Nanobody variants against a phosphotransferase system EIIB protein

The target is a phosphotransferase system EIIB component type 2/3 domain-containing protein from the Terrabacteria group.

Target sequence: MSKKTIIVACASSMITSTMAANKIREIAKTNGLPEPRILQLKFSEVAGALESNQIDFIVPTGKLQENVTKGIKVIPGTPFVTGVNEEKSESLVLEALKELD

Starting nanobody, numbered sequentially along the chain: EVQLVESGGGVVQPGGSLRLSCAASGFPLSYMFNYWYRQAAGIERELIASILYSGKLRYVDSVKGRFTISRDNSENTMYLQMNSLRAEDTGLYYCAALLWSAESEDVYWGQGTLVTVSS

A model of the two together, with the target as the first chain:
């Protein structure tokens, strides 16, 4: 099972990205998957990180512009901050963590 | 003008309990996300407990089952009940509140209250 590299991004505070990152680590641990490499970034830093890293998917805690994500899979992270309707994002994260290369 | 003031820190023996308070003024805590962080010497602040928008409570593994975050809206105060304290729980404890929108994340911090767990 290959280790995934994920961008978890927020507008500015790093609190919401920490909440989402912690949830992603919990999902991996609970399901016996390798702990992902997580880059916690502000939205403004995402485009640069995509140029220098191989990123499996992106989890923003707000809206990212499509031109920033460059076709990389985006899974909404906002539910991990609000605690509302988490189930879909949790399922999408789990599927992405399980994806074979 | 949102102000957060922590209290309730002190010296306690291992296995003991403390209740921290965080009194807020200037804006209702119920319209914000509420957190407790702690900071041990030489380490970055660690998020340890959260009240989510849904009302769900979240904790890091190191405090699960021992710590409880809560809020009293009539007092505009959040709390951290800390039970079964251990030496590794020693540190400065900060409350934080986040006023969150799609475009901004305005964070307010208290100044911290010291918790020392020692025999």
């Amino acid at each position: 099972m290959s280790k995934k590299t994920i961008i978890v991004a927020c507008a500015s505070s790093m609190i919401t990205s920490t909440m989402a990152a912690n949830k992603i680590r919990e999902i991996a641990k609970t399901n016996g998957l390798p702990e992902p490499r997580i880059l916690q970034l502000k939205f403004s830093e995402v485009a640069g990180a995509l140029e220098s890293n191989q990123i499996d998917f992106i989890v923003p805690t707000g809206k990212l512009q499509e031109n920033v994500t460059k076709g990389i899979k985006v899974i909404p992270g906002t539910p991990f901050v609000t605690g509302v309707n988490e189930e879909k994002s949790e399922s999408l994260v789990l599927e992405a963590l399980k994806e074979l290369d | 003008e949102v102000q957060l003031v922590e209290s309730g820190g002190g010296v306690v023996q291992p296995g003991g309990s403390l209740r921290l308070s965080c009194a807020a003024s200037g804006f209702p805590l119920s319209y914000m996300f509420n957190y407790w962080y702690r900071q041990a010497a030489g380490i970055e602040r660690e998020l340890i407990a959260s009240i989510l928008y849904s009302g769900k409570l979240r904790y890091v593994d190191s405090v699960k089952g021992r710590f409880t975050i809560s809020r009293d809206n009539s007092e505009n105060t959040m709390y951290l009940q800390m039970n079964s304290l251990r030496a590794e729980d020693t540190g400065l404890y900060y409350c934080a509140a986040l006023l969150w929108s799609a475009e901004s994340e305005d964070v307010y911090w208290g100044q911290g209250t010291l918790v020392t767990v020692s025999s």

Nothing here is measured: the structures and the effects on binding are all computed.

1. W100T against the starting design, our first baseline: weaker predicted binding. The binder's W100, in CDR3, rests against target T16, T78, V81 and T82. Threonine probably cannot cover a patch that wide, though the variant has no reliable pose to check. We keep tryptophan.

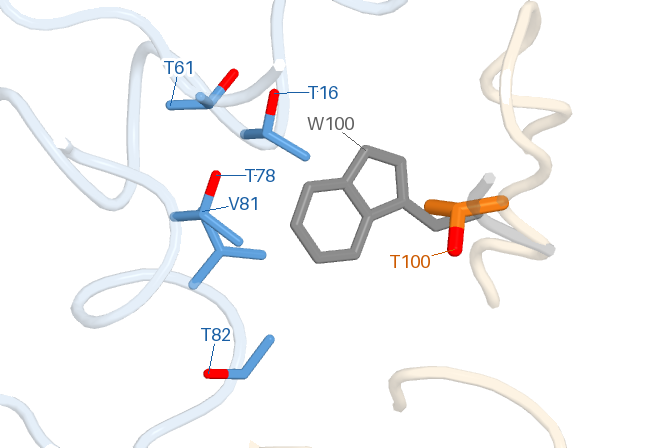
W100T, with the old side chain in gray, the new one in orange, and target T16, T61, T78, V81 and T82 in blue. Only one of the repeated predictions is pictured each time, with dashes for its possible hydrogen bonds; the text counts only contacts that most of the models share.

2. With E105D, interaction with the target is predicted to be disfavoured. E105, in CDR3, hydrogen-bonds to the backbone of target A11 and S13 and to the side chains of S13 and T16. Aspartate keeps the charge but is a carbon shorter, so reach may matter, although its placement is uncertain. The baseline stands.

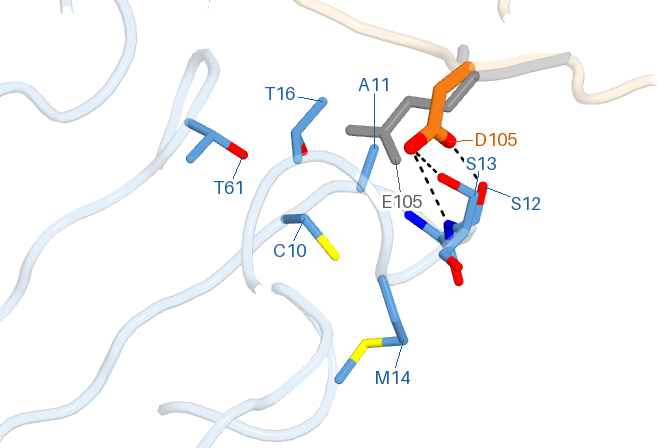
E105D beside target residues C10 to M14, T16 and T61.

3. After R58N, the modelled interface is far less stable. R58, in CDR2, forms a salt bridge with target E86 and a hydrogen bond to the backbone of F80, despite the like charge of target K23 nearby. No dependable pose emerges, but short, neutral asparagine cannot replace that salt bridge. Arginine stays.

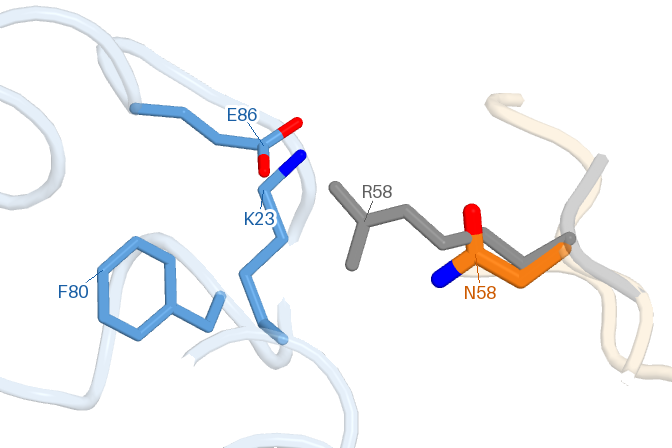
R58N laid onto the baseline pose, with target K23, F80 and E86.

4. If the binder takes on E103I, we expect its engagement with the target to be impaired. E103, in CDR3, has no lasting contact with the target, and the variant cannot be placed with confidence, so contacts do not explain the loss. The change is dropped.

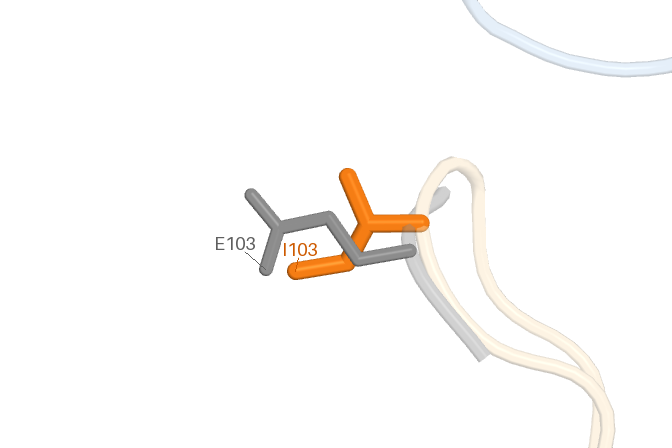
E103I, with no target residue close enough to draw.

5. E105P is predicted to be highly detrimental to binding. Proline has no carboxylate to hydrogen-bond with target A11, S13 and T16, and it may also distort CDR3. Without a trustworthy pose, both explanations remain inferences. We keep glutamate.

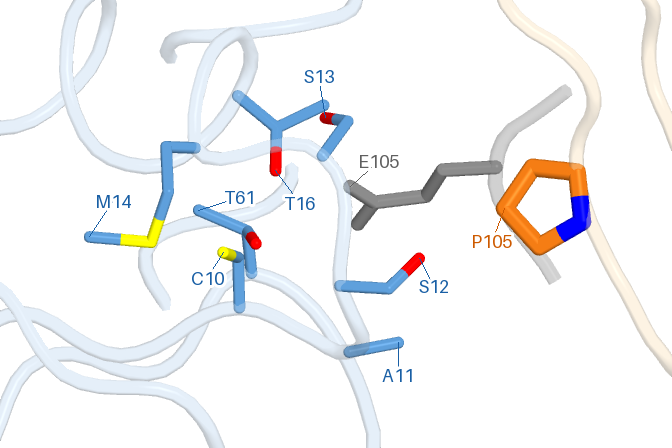
E105P laid onto the baseline pose, near target C10 to M14, T16 and T61.

6. Y35R+Y53R against the baseline: far weaker predicted binding. Y35, in CDR1, lies against target I15 and M19, while Y53, in CDR2, touches target T82 and shares a backbone hydrogen bond with it. A charge beside I15 and M19 could be costly, but the new pose is unresolved and we cannot blame either change alone. Neither is kept.

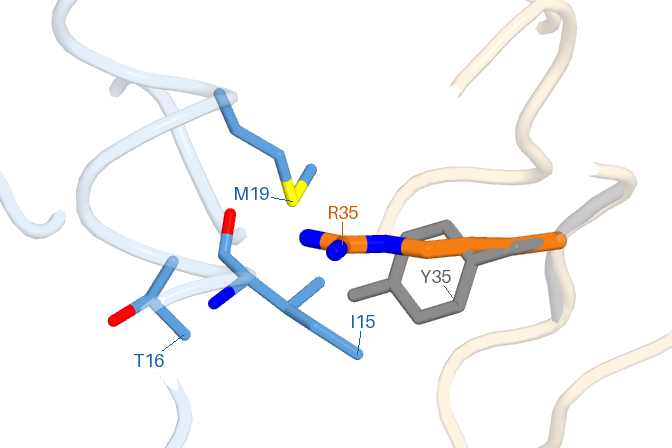
Y35R laid onto the baseline pose, with target I15, T16 and M19.

7. With A102P, interaction with the target is predicted to be favoured. A102, in CDR3, has no steady partner, whereas P102 makes a backbone-to-backbone hydrogen bond with target K63. The binder's W100 gains a bond to the backbone of target T61 and leaves T16 and V81, and its E105 trades a bond with target A11 for one with S12. Proline may hold the loop in a more suitable shape. This becomes the baseline.

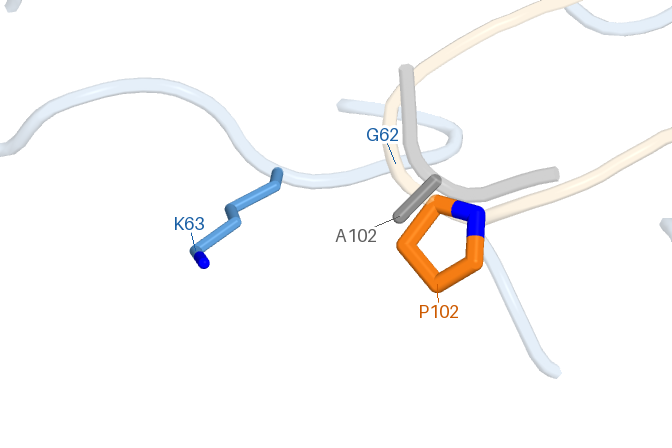
A102P beside target G62 and K63.

8. After Y35I, the modelled interface is more stable. Isoleucine touches target I15 and M19, as tyrosine does, but the surroundings shift: binder F33 gains target T16, binder L98 gains I15, and binder L52 exchanges M19 for V81. A smaller hydrophobic side chain may let its neighbours settle closer. We carry I35 forward.

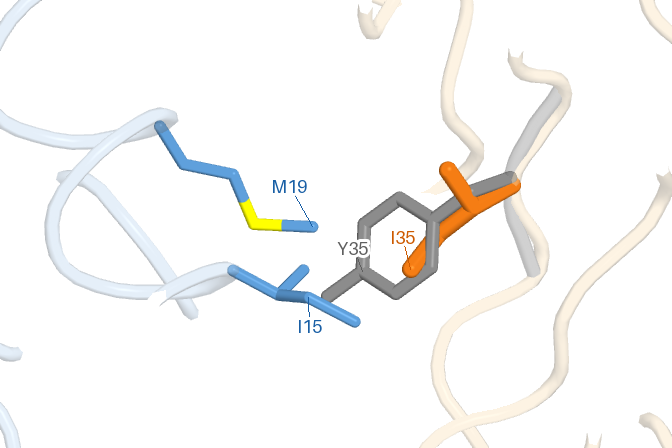
Y35I beside target I15 and M19.

9. If the binder takes on E105Y, we expect its engagement to be severely impaired. Tyrosine leans against target S12 and S13 but makes none of glutamate's hydrogen bonds to S12, S13 and T16. Binder I35 also loses target I15. Gains elsewhere, including a salt bridge from binder K64 to target E26, apparently cannot compensate. Glutamate stays.

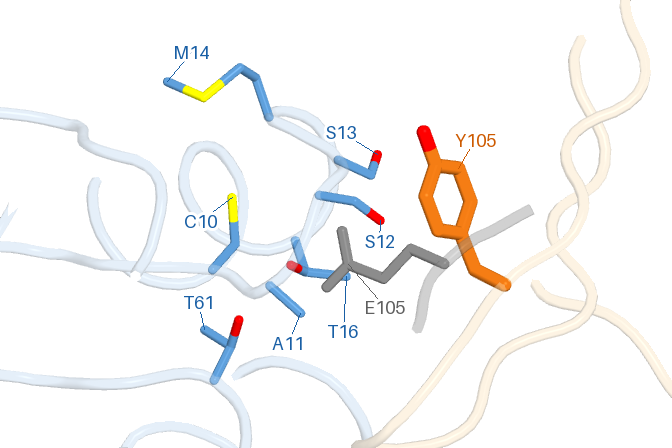
E105Y beside target C10 to M14, T16 and T61.

10. W100F+E105D is predicted to be detrimental to binding. Phenylalanine touches target T16, T61, T78 and T82, but lacks tryptophan's ring NH and loses the hydrogen bond to T61. Aspartate still bonds to target S12, S13 and T16, while binder F33, I35 and L52 each lose some packing. E105D alone is unfavourable in step 2, so we cannot assign the loss to W100F. Both changes are dropped.

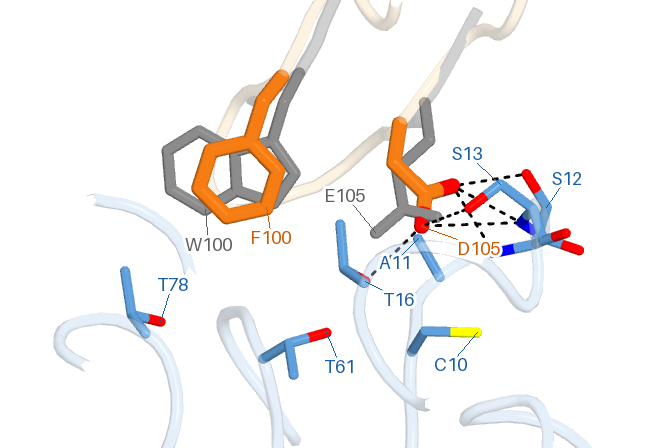
W100F+E105D with target C10 to S13, T16, T61 and T78.

11. L98D against the baseline: far weaker predicted binding. L98, in CDR3, sits against target I15. The variant's position is uncertain, but burying a carboxylate beside this hydrophobic side chain would plausibly cost a great deal. The baseline is unchanged.

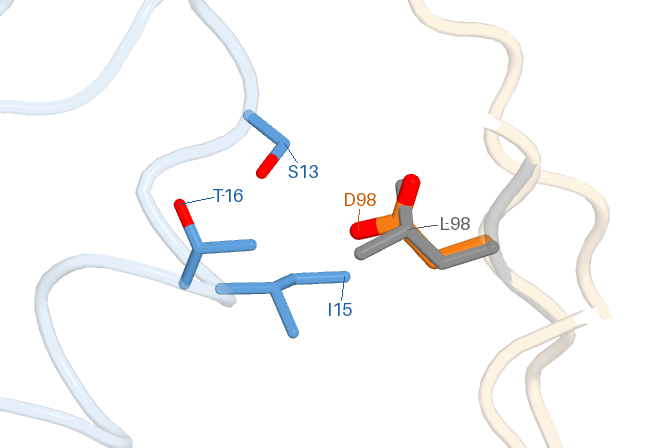
L98D laid onto the baseline pose, with target S13, I15 and T16.

12. With L98I, predicted interaction with the target is essentially unaffected. Isoleucine keeps leucine's contact with target I15, although binder I35 loses touch with I15 and M19. Position 98 seems to need hydrophobic character more than one exact shape. The change is not adopted.

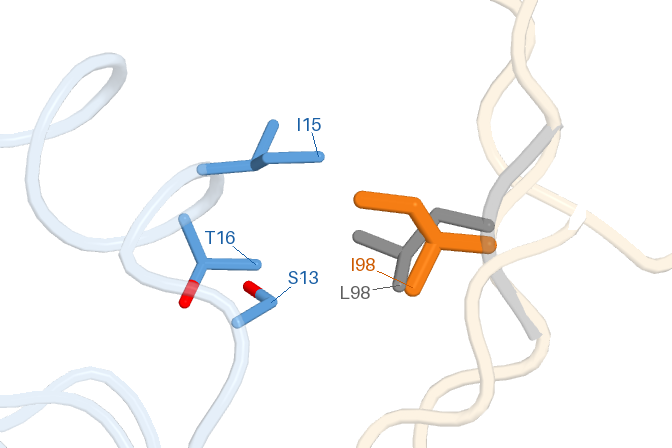
L98I beside target S13, I15 and T16.

13. After Y53L+L98V, the modelled interface is more stable. L53 retains the packing and backbone hydrogen bond with target T82, a bond that needs no aromatic ring. V98 still meets target I15, while binder I35 loses target M19. These contacts do not explain the gain, and neither change is tested alone. Both enter the baseline.

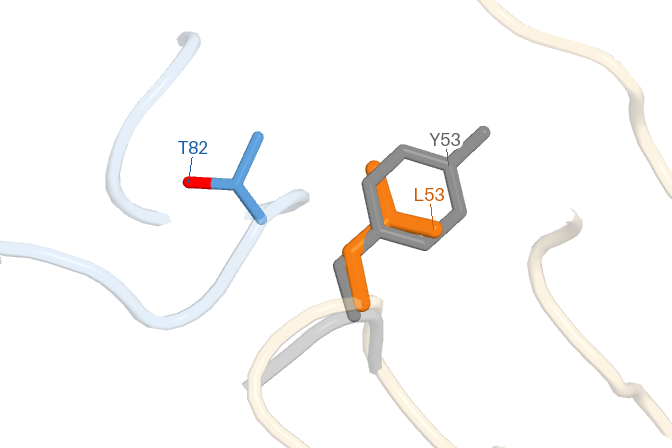
Y53L beside target T82.

14. If the binder takes on F33L, we expect its engagement to be enhanced. F33, in CDR1, touches target T16, M19 and V81. Leucine gives up T16 but holds the hydrophobic pair, and binder W100 regains target V81. The smaller side chain may leave tryptophan more room. We carry L33 forward.

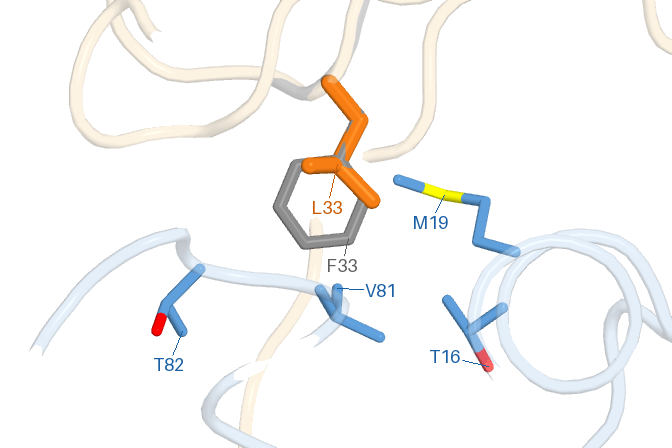
F33L with target T16, M19, V81 and T82.

15. S50Y is predicted to be roughly neutral for binding. S50, in CDR2, only grazes target M19, whereas tyrosine rests against it. Binder I35 also regains M19 and binder K56 bonds to the backbone of target G83, while binder L52 loses target T82. The added contact brings no clear benefit, so serine stays.

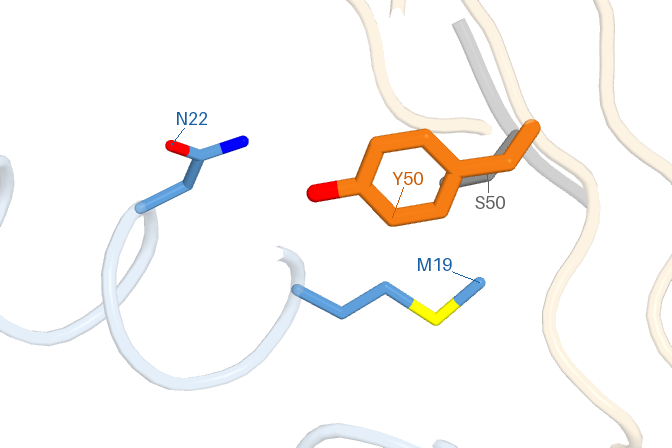
S50Y beside target M19 and N22.

16. After I35V, the modelled interface is about as stable as before. Valine preserves the contact with target I15, and the binder's framework residue L47 picks up target M19. Either small, branched side chain seems to fit here. We keep I35.

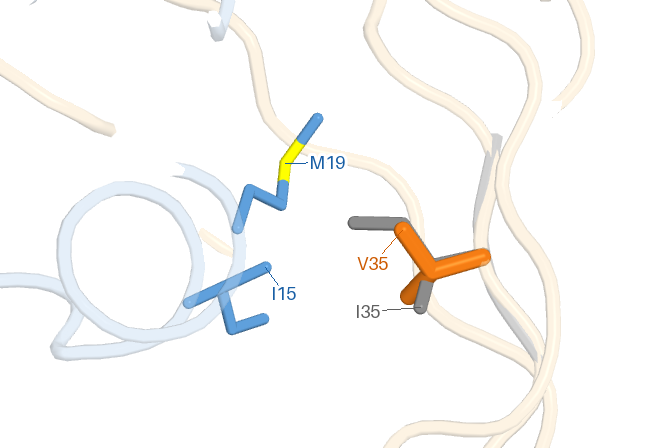
I35V beside target I15 and M19.

The best design is the baseline from step 14, carrying F33L+Y35I+Y53L+L98V+A102P. It is predicted to bind far better than the start, and its interface is modelled with confidence.

Final sequence: EVQLVESGGGVVQPGGSLRLSCAASGFPLSYMLNIWYRQAAGIERELIASILLSGKLRYVDSVKGRFTISRDNSENTMYLQMNSLRAEDTGLYYCAAVLWSPESEDVYWGQGTLVTVSS

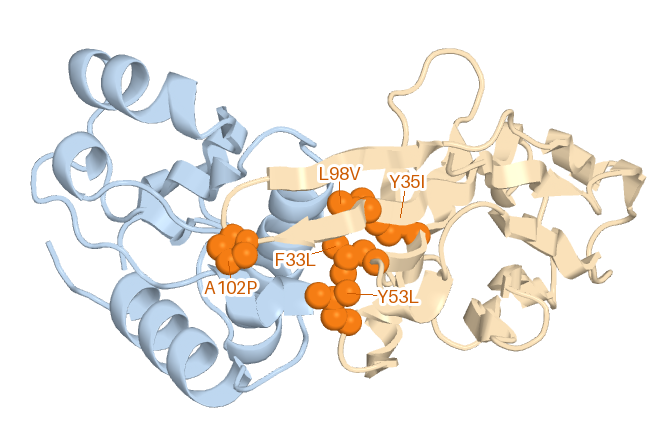
The final complex, with the target in pale blue, the binder in pale orange, and side chains that differ from the start as orange spheres.

So what does this target want from a binder? Around target I15, M19 and V81, the predictions favour modest aliphatic side chains: leucine at binder position 33, isoleucine or valine at 35, and an aliphatic residue at 98, where valine does well together with L53. Binder Y37, V107 and W109 complete the cover over target I15.

At the polar sites, they favour glutamate at binder 105 for target S12, S13 and T16, and proline at 102 for the backbone of target K63. Tryptophan at 100 spans target T78, V81 and T82 while bonding to T61. In CDR2, the backbones of 53 and 54 pair with target T82, and K56 and R58 supply positive charge for target E86.

The predictions argue against aspartate at binder 98, threonine at 100, asparagine at 58, arginines at 35 and 53 together, and every replacement tried for E105. They also warn against judging by contacts alone: extra packing at 50 brings no clear gain, while isoleucine at 103, a position with no steady target partner, weakens predicted binding.